Target, subunit 6 of the mitochondrial cytochrome b-c1 complex from Saccharomycetales: MREECEKSESCHGYVHHFQECVERVQKEQEEEDYAHKAYKEDCVEEFFHLQHCINDCVAPKLFYKLK

Starting antibody Fv: VH: QVQLVQSGAEVKKPGSSVKVSCKASGGSDGYYSIGWVRQAPGQGLEWVGSVIVDLGITNYARKFQGRVTITADKSSNIAYMELTSLRFEDTAVYYCARNDLESPNGPPGHVTLALDVWGQGTTVTVSS VL: QSALTQPPSASGSPGQSVTISCTGTYNDIGRHNYVSWYQQHAGKVPKLMIFEVSKRPSGVPDRFSGSKSGNTASLTVSGLQAEDEADYYCSSLSSGIISFVFGGGTKLTVL

H: and L: mark heavy- and light-chain residues, numbered sequentially along each chain, and residues without a prefix belong to the target. Structures and binding effects were all computed, and none was measured.

The site combined a hydrophobic helical face, including F18, V22, V44, F47 and F48, with polar borders. At the start, CDR-H2 and L:I97 covered F18 and V22, while H:Y31 lay among R2, E6, F47, L50, Q51 and I54. CDR-L1 held the loop around Y39, K40 and D42. Each design was compared with its parent, the best sequence up to that point.

The first design paired L:S94I with L:S95R, which seemed inconsequential for predicted binding. In CDR-L3, position 94 gave up a faint contact with D42. Where L:S95 had rested against K40, the longer arginine reached V25 and hydrogen-bonded to Q29 and Y34. The antibody also moved, loosening H:Y31 from L50 and Q51, so gains and losses may have cancelled. The parent was retained.

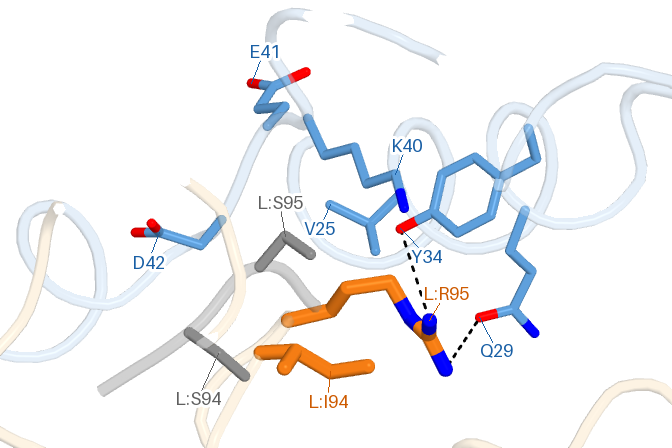
L:S94I and L:S95R near V25, Q29, Y34, K40 and D42, with old side chains gray, new ones orange and target residues blue. In every panel, a dashed line is a polar contact in that particular model; the text follows the consensus of the predictions, so the two can differ.

Modelled binding by the L:S95R and L:I97T variant resembled that of the parent. This time the arginine left K40 for V44 and a salt bridge with D42. The smaller, more polar threonine kept V22 and V25 but lost F18, Q26 and a backbone hydrogen bond with C43. The Fv settled differently, separating H:Y31 from E6 and F47. The new charge pair may have offset these losses, and neither swap was kept.

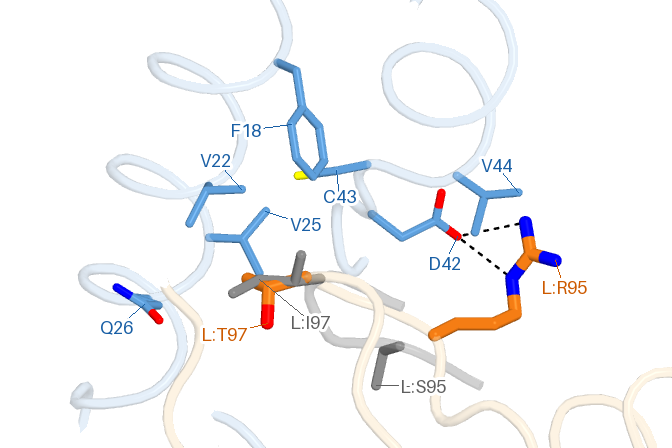
L:I97T and L:S95R with F18, V22, V25, D42, C43 and V44.

Given H:D54Y in CDR-H2, the model expected unaltered binding. The aspartate had formed a salt bridge with R2, whereas tyrosine simply lay against it, and the backbone bond from H:D29 to R2 disappeared. An aromatic ring can sit well beside arginine, which may have compensated. The parent stayed.

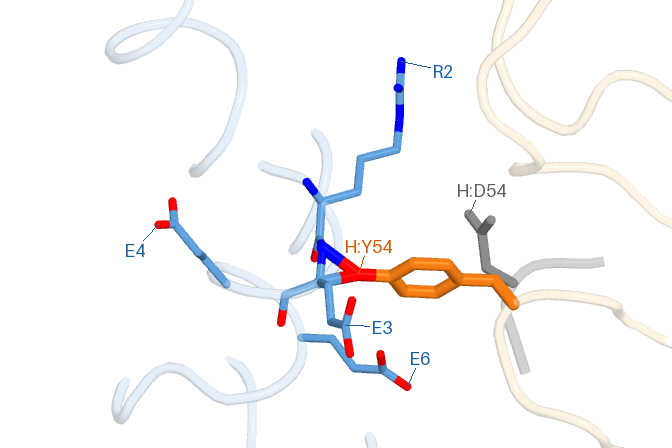
H:D54Y beside R2, E3, E4 and E6.

L:G96M with L:I97F had a neutral influence on predicted binding. Methionine replaced glycine's glancing contacts with packing against V25 and Q26. Phenylalanine kept F18 and reached F47, but gave up V22, V25, Q26 and the C43 backbone bond. The extra bulk apparently redistributed contact without improving it, and the pair was dropped.

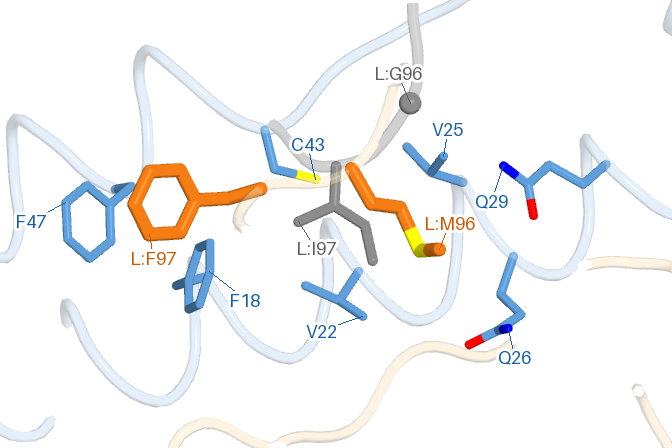
L:G96M and L:I97F among F18, V22, V25, Q26, C43 and F47.

Once H:D29S was made in CDR-H1, the computed interaction remained at the parent's level. The backbone hydrogen bond to R2 gave way to fleeting contact with R2 and N55, suggesting that neither this bond nor the acidic side chain contributed much. The swap was not carried forward.

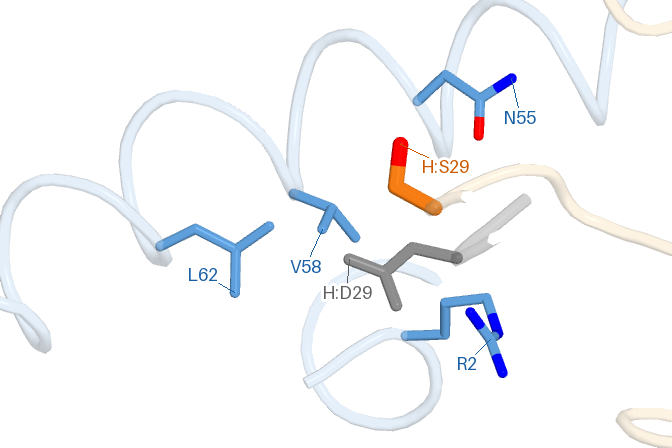
H:D29S near R2 and N55.

The combination of H:I52L and L:S95G appeared favorable to predicted binding. In CDR-H2, leucine retained isoleucine's contact with F18 but released F47. Glycine left K40 and hydrogen-bonded through its backbone to Q29. As the antibody repositioned, the backbones of H:T58 and H:L101 bonded to Q26 and Q51, and H:L101 covered F47. Removing the serine side chain may have allowed this seating, although the design could not separate the two swaps. It became the parent.

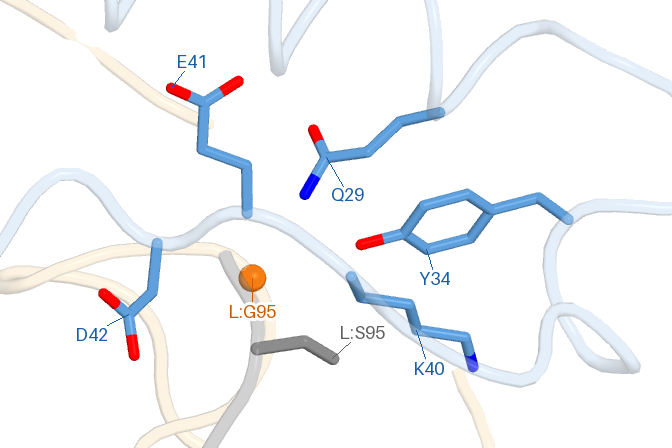
L:S95G near Q29, Y34, K40, E41 and D42.

Predicted binding by the H:G30V and H:Y31P variant trailed that of the new parent. Glycine had grazed R2, and valine found no lasting partner. Tyrosine had lain against R2, F47 and I54 while hydrogen-bonding to E6, but proline reached only R2 and Q51. Losing the ring and hydroxyl, or stiffening CDR-H1, could each explain the decline. Both swaps were discarded.

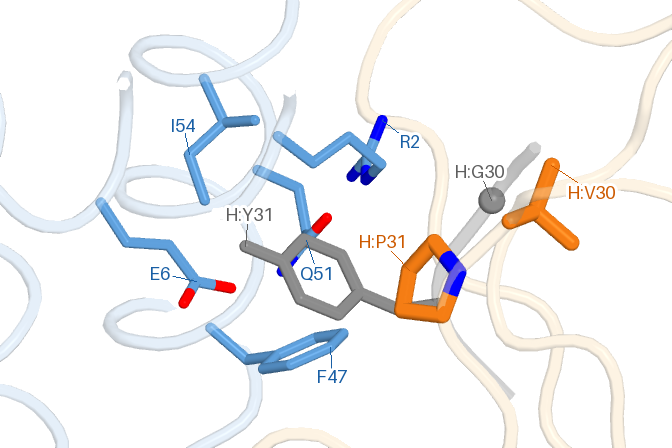
H:G30V and H:Y31P with R2, E6, F47, Q51 and I54.

With H:L55I, the model expected diminished binding. Isoleucine kept leucine's contact with F18 and added E6, but H:Y31 lost its hydrogen bond to E6 and its contact with I54. Branching closer to the backbone may have disturbed the fit beside the tyrosine. Leucine was retained.

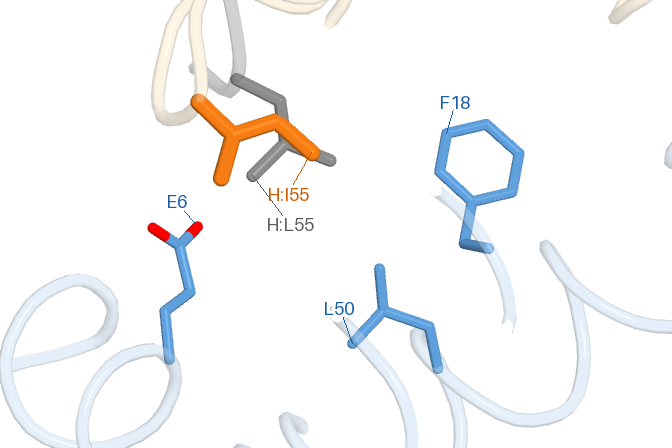
H:L55I beside E6, F18 and L50.

H:Y31L together with H:S103L disfavored binding in the prediction. Leucine at 31 kept only F47 and had no hydroxyl to offer E6. In CDR-H3, position 103 traded contact with F48 and a backbone bond to Q51 for packing against Q51 and H52. The result again fitted a preference for tyrosine at 31, though neither replacement had been tested alone. The parent stood.

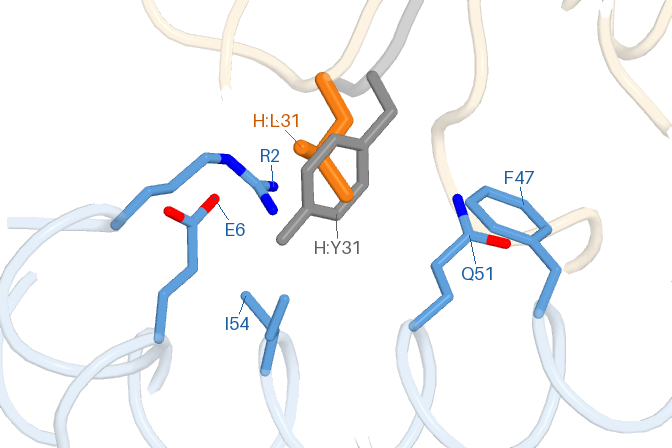
H:Y31L with R2, E6, F47, Q51 and I54.

Once H:G30E was introduced, the modelled interaction was undermined. Glycine had only brushed R2, and glutamate formed no persistent contact despite its complementary charge. Next door, H:D29 lost its bond to R2, and H:Y31 let go of E6 and I54. As with valine, a side chain here may have hindered a loop shape that glycine allowed. The swap was set aside.

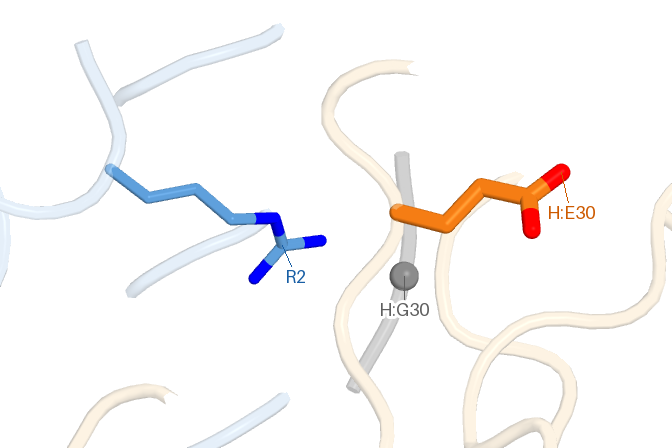
H:G30E near R2.

H:S103D combined with the reversion L:G95S seemed unfavorable to predicted binding. Aspartate lost the contacts that H:S103 had made with F48 and Q51, while the restored light-chain serine returned to K40 in place of the Q29 bond. The antibody moved, and H:T58 and H:L101 lost their backbone bonds to the target, plausibly undoing the earlier gain. Neither swap was kept.

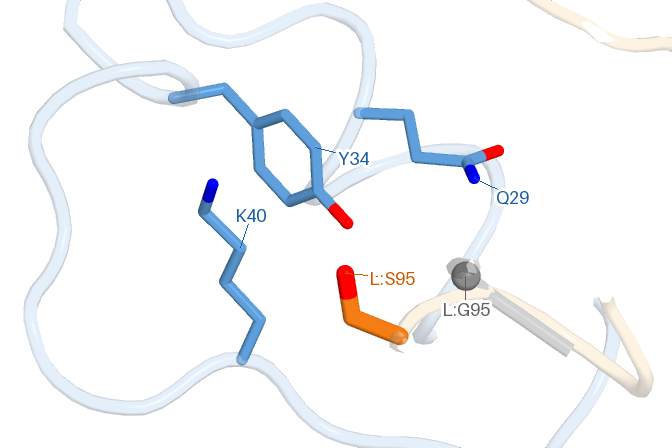
L:G95S near Q29, Y34 and K40.

Computed binding by the variant with H:S103D and the other reversion, H:L52I, was similar to the parent's. Isoleucine regained F47 alongside F18, and aspartate again sat clear of the target. The Fv shifted and lost the same H:T58 and H:L101 bonds, but gained a salt bridge from H:D29 to R2 and a backbone bond from H:G109 to N55. Those lost bonds were thus apparently replaceable. With H:S103D common to both reversions, the comparison suggested that L:G95 mattered more than H:L52. The parent was unchanged.

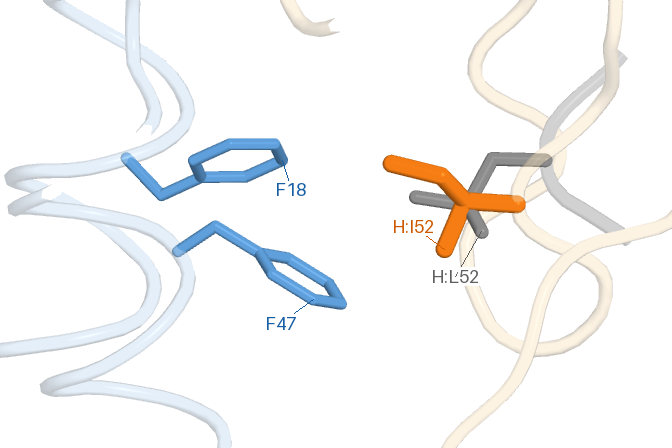
H:L52I beside F18 and F47.

Given H:T112N, the model expected improved binding. Neither threonine nor asparagine held the target, but the surrounding CDR-H3 contacts changed. H:E102 settled against Q51 and hydrogen-bonded to N55, and the backbone of H:G109 bonded to Q51 as that of H:S103 let go. H:L113 also left F48. Asparagine tolerates backbone conformations that branched threonine resists, so the benefit may have come through loop shape. This design became the parent.

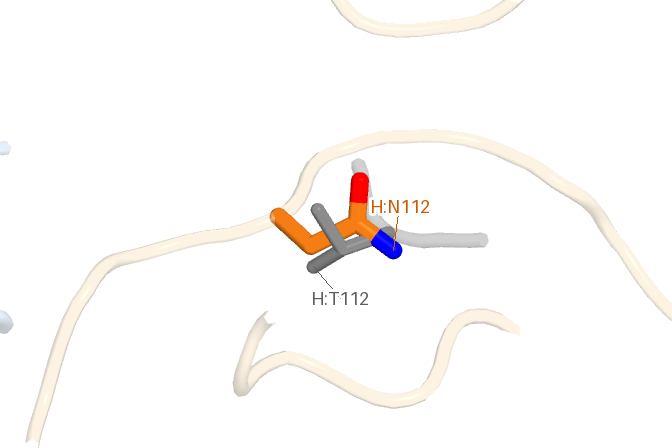
H:T112N, with no target residue close enough to be drawn.

H:L113V and H:D116E, both in CDR-H3, together favored predicted binding. Shortening leucine to valine removed a marginal contact with V44, and neither acid at 116 engaged the target. The contacts did not explain the gain, and neither swap could be credited alone. Both were carried forward.

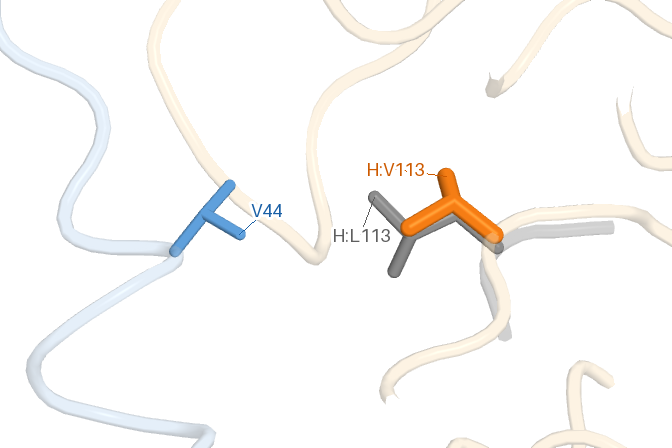
H:L113V near V44.

Once H:L55A and H:V111I were made, the predicted interaction was greatly weakened. Alanine no longer reached F18, while isoleucine contacted F47 and F48 as valine had. Backbone bonds from H:L101 and H:G109 to Q51, and from L:G95 to Q29, were lost. Uncovering F18 was a likely cause, but crowding by the extra carbon at 111 could not be excluded. The pair was rejected.

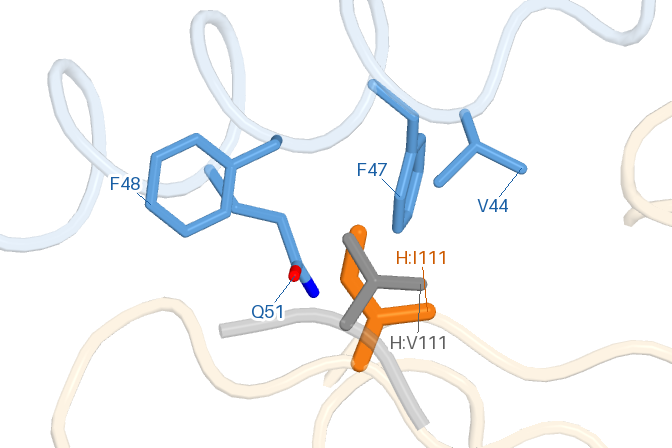
H:V111I with V44, F47, F48 and Q51.

The best design overall carried H:I52L, H:T112N, H:L113V, H:D116E and L:S95G. It was predicted to bind far better than the start, with a confidently modelled interface.

Final sequence: VH: QVQLVQSGAEVKKPGSSVKVSCKASGGSDGYYSIGWVRQAPGQGLEWVGSVLVDLGITNYARKFQGRVTITADKSSNIAYMELTSLRFEDTAVYYCARNDLESPNGPPGHVNVALEVWGQGTTVTVSS VL: QSALTQPPSASGSPGQSVTISCTGTYNDIGRHNYVSWYQQHAGKVPKLMIFEVSKRPSGVPDRFSGSKSGNTASLTVSGLQAEDEADYYCSSLSGGIISFVFGGGTKLTVL

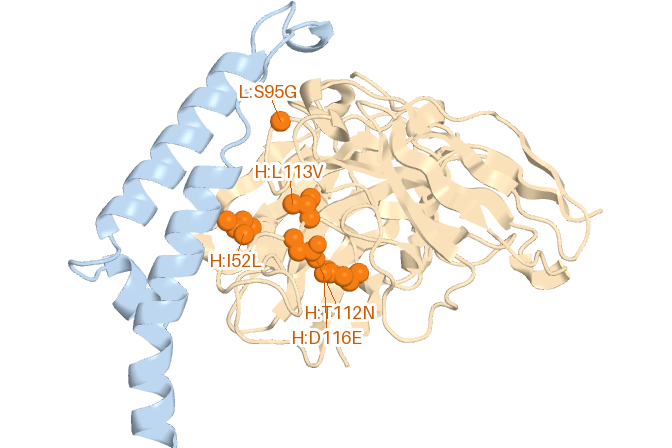
The final complex, with the target pale blue, the binder pale orange and side chains that differ from the start as orange spheres.

Overall, the predictions favored hydrophobic coverage of the helical face: H:L52, H:L55, H:I57 and L:I97 at F18, and H:L101 and H:V111 at F47. Position H:55 did best with leucine, whereas L:97 tolerated threonine or phenylalanine in paired swaps. At the R2 and E6 edge, they favored H:Y31, offering both a ring and a hydroxyl, preceded by a flexible H:G30. The acids at H:29 and H:54 were individually replaceable in the starting design.

The preferred models also had glycine at L:95, bonding to Q29, and a CDR-H3 carrying H:N112 and the H:V113 and H:E116 pair, with polar contacts to Q51 and N55. L:N27, L:R31 and L:H32 held the loop from K37 to D42 through hydrogen bonds and a salt bridge, though they were never varied. The predictions argued against side chains at H:30, shortening or rebranching H:L55, and replacing H:Y31 with a smaller nonpolar residue, while added bulk or positive charge in CDR-L3 brought no net gain.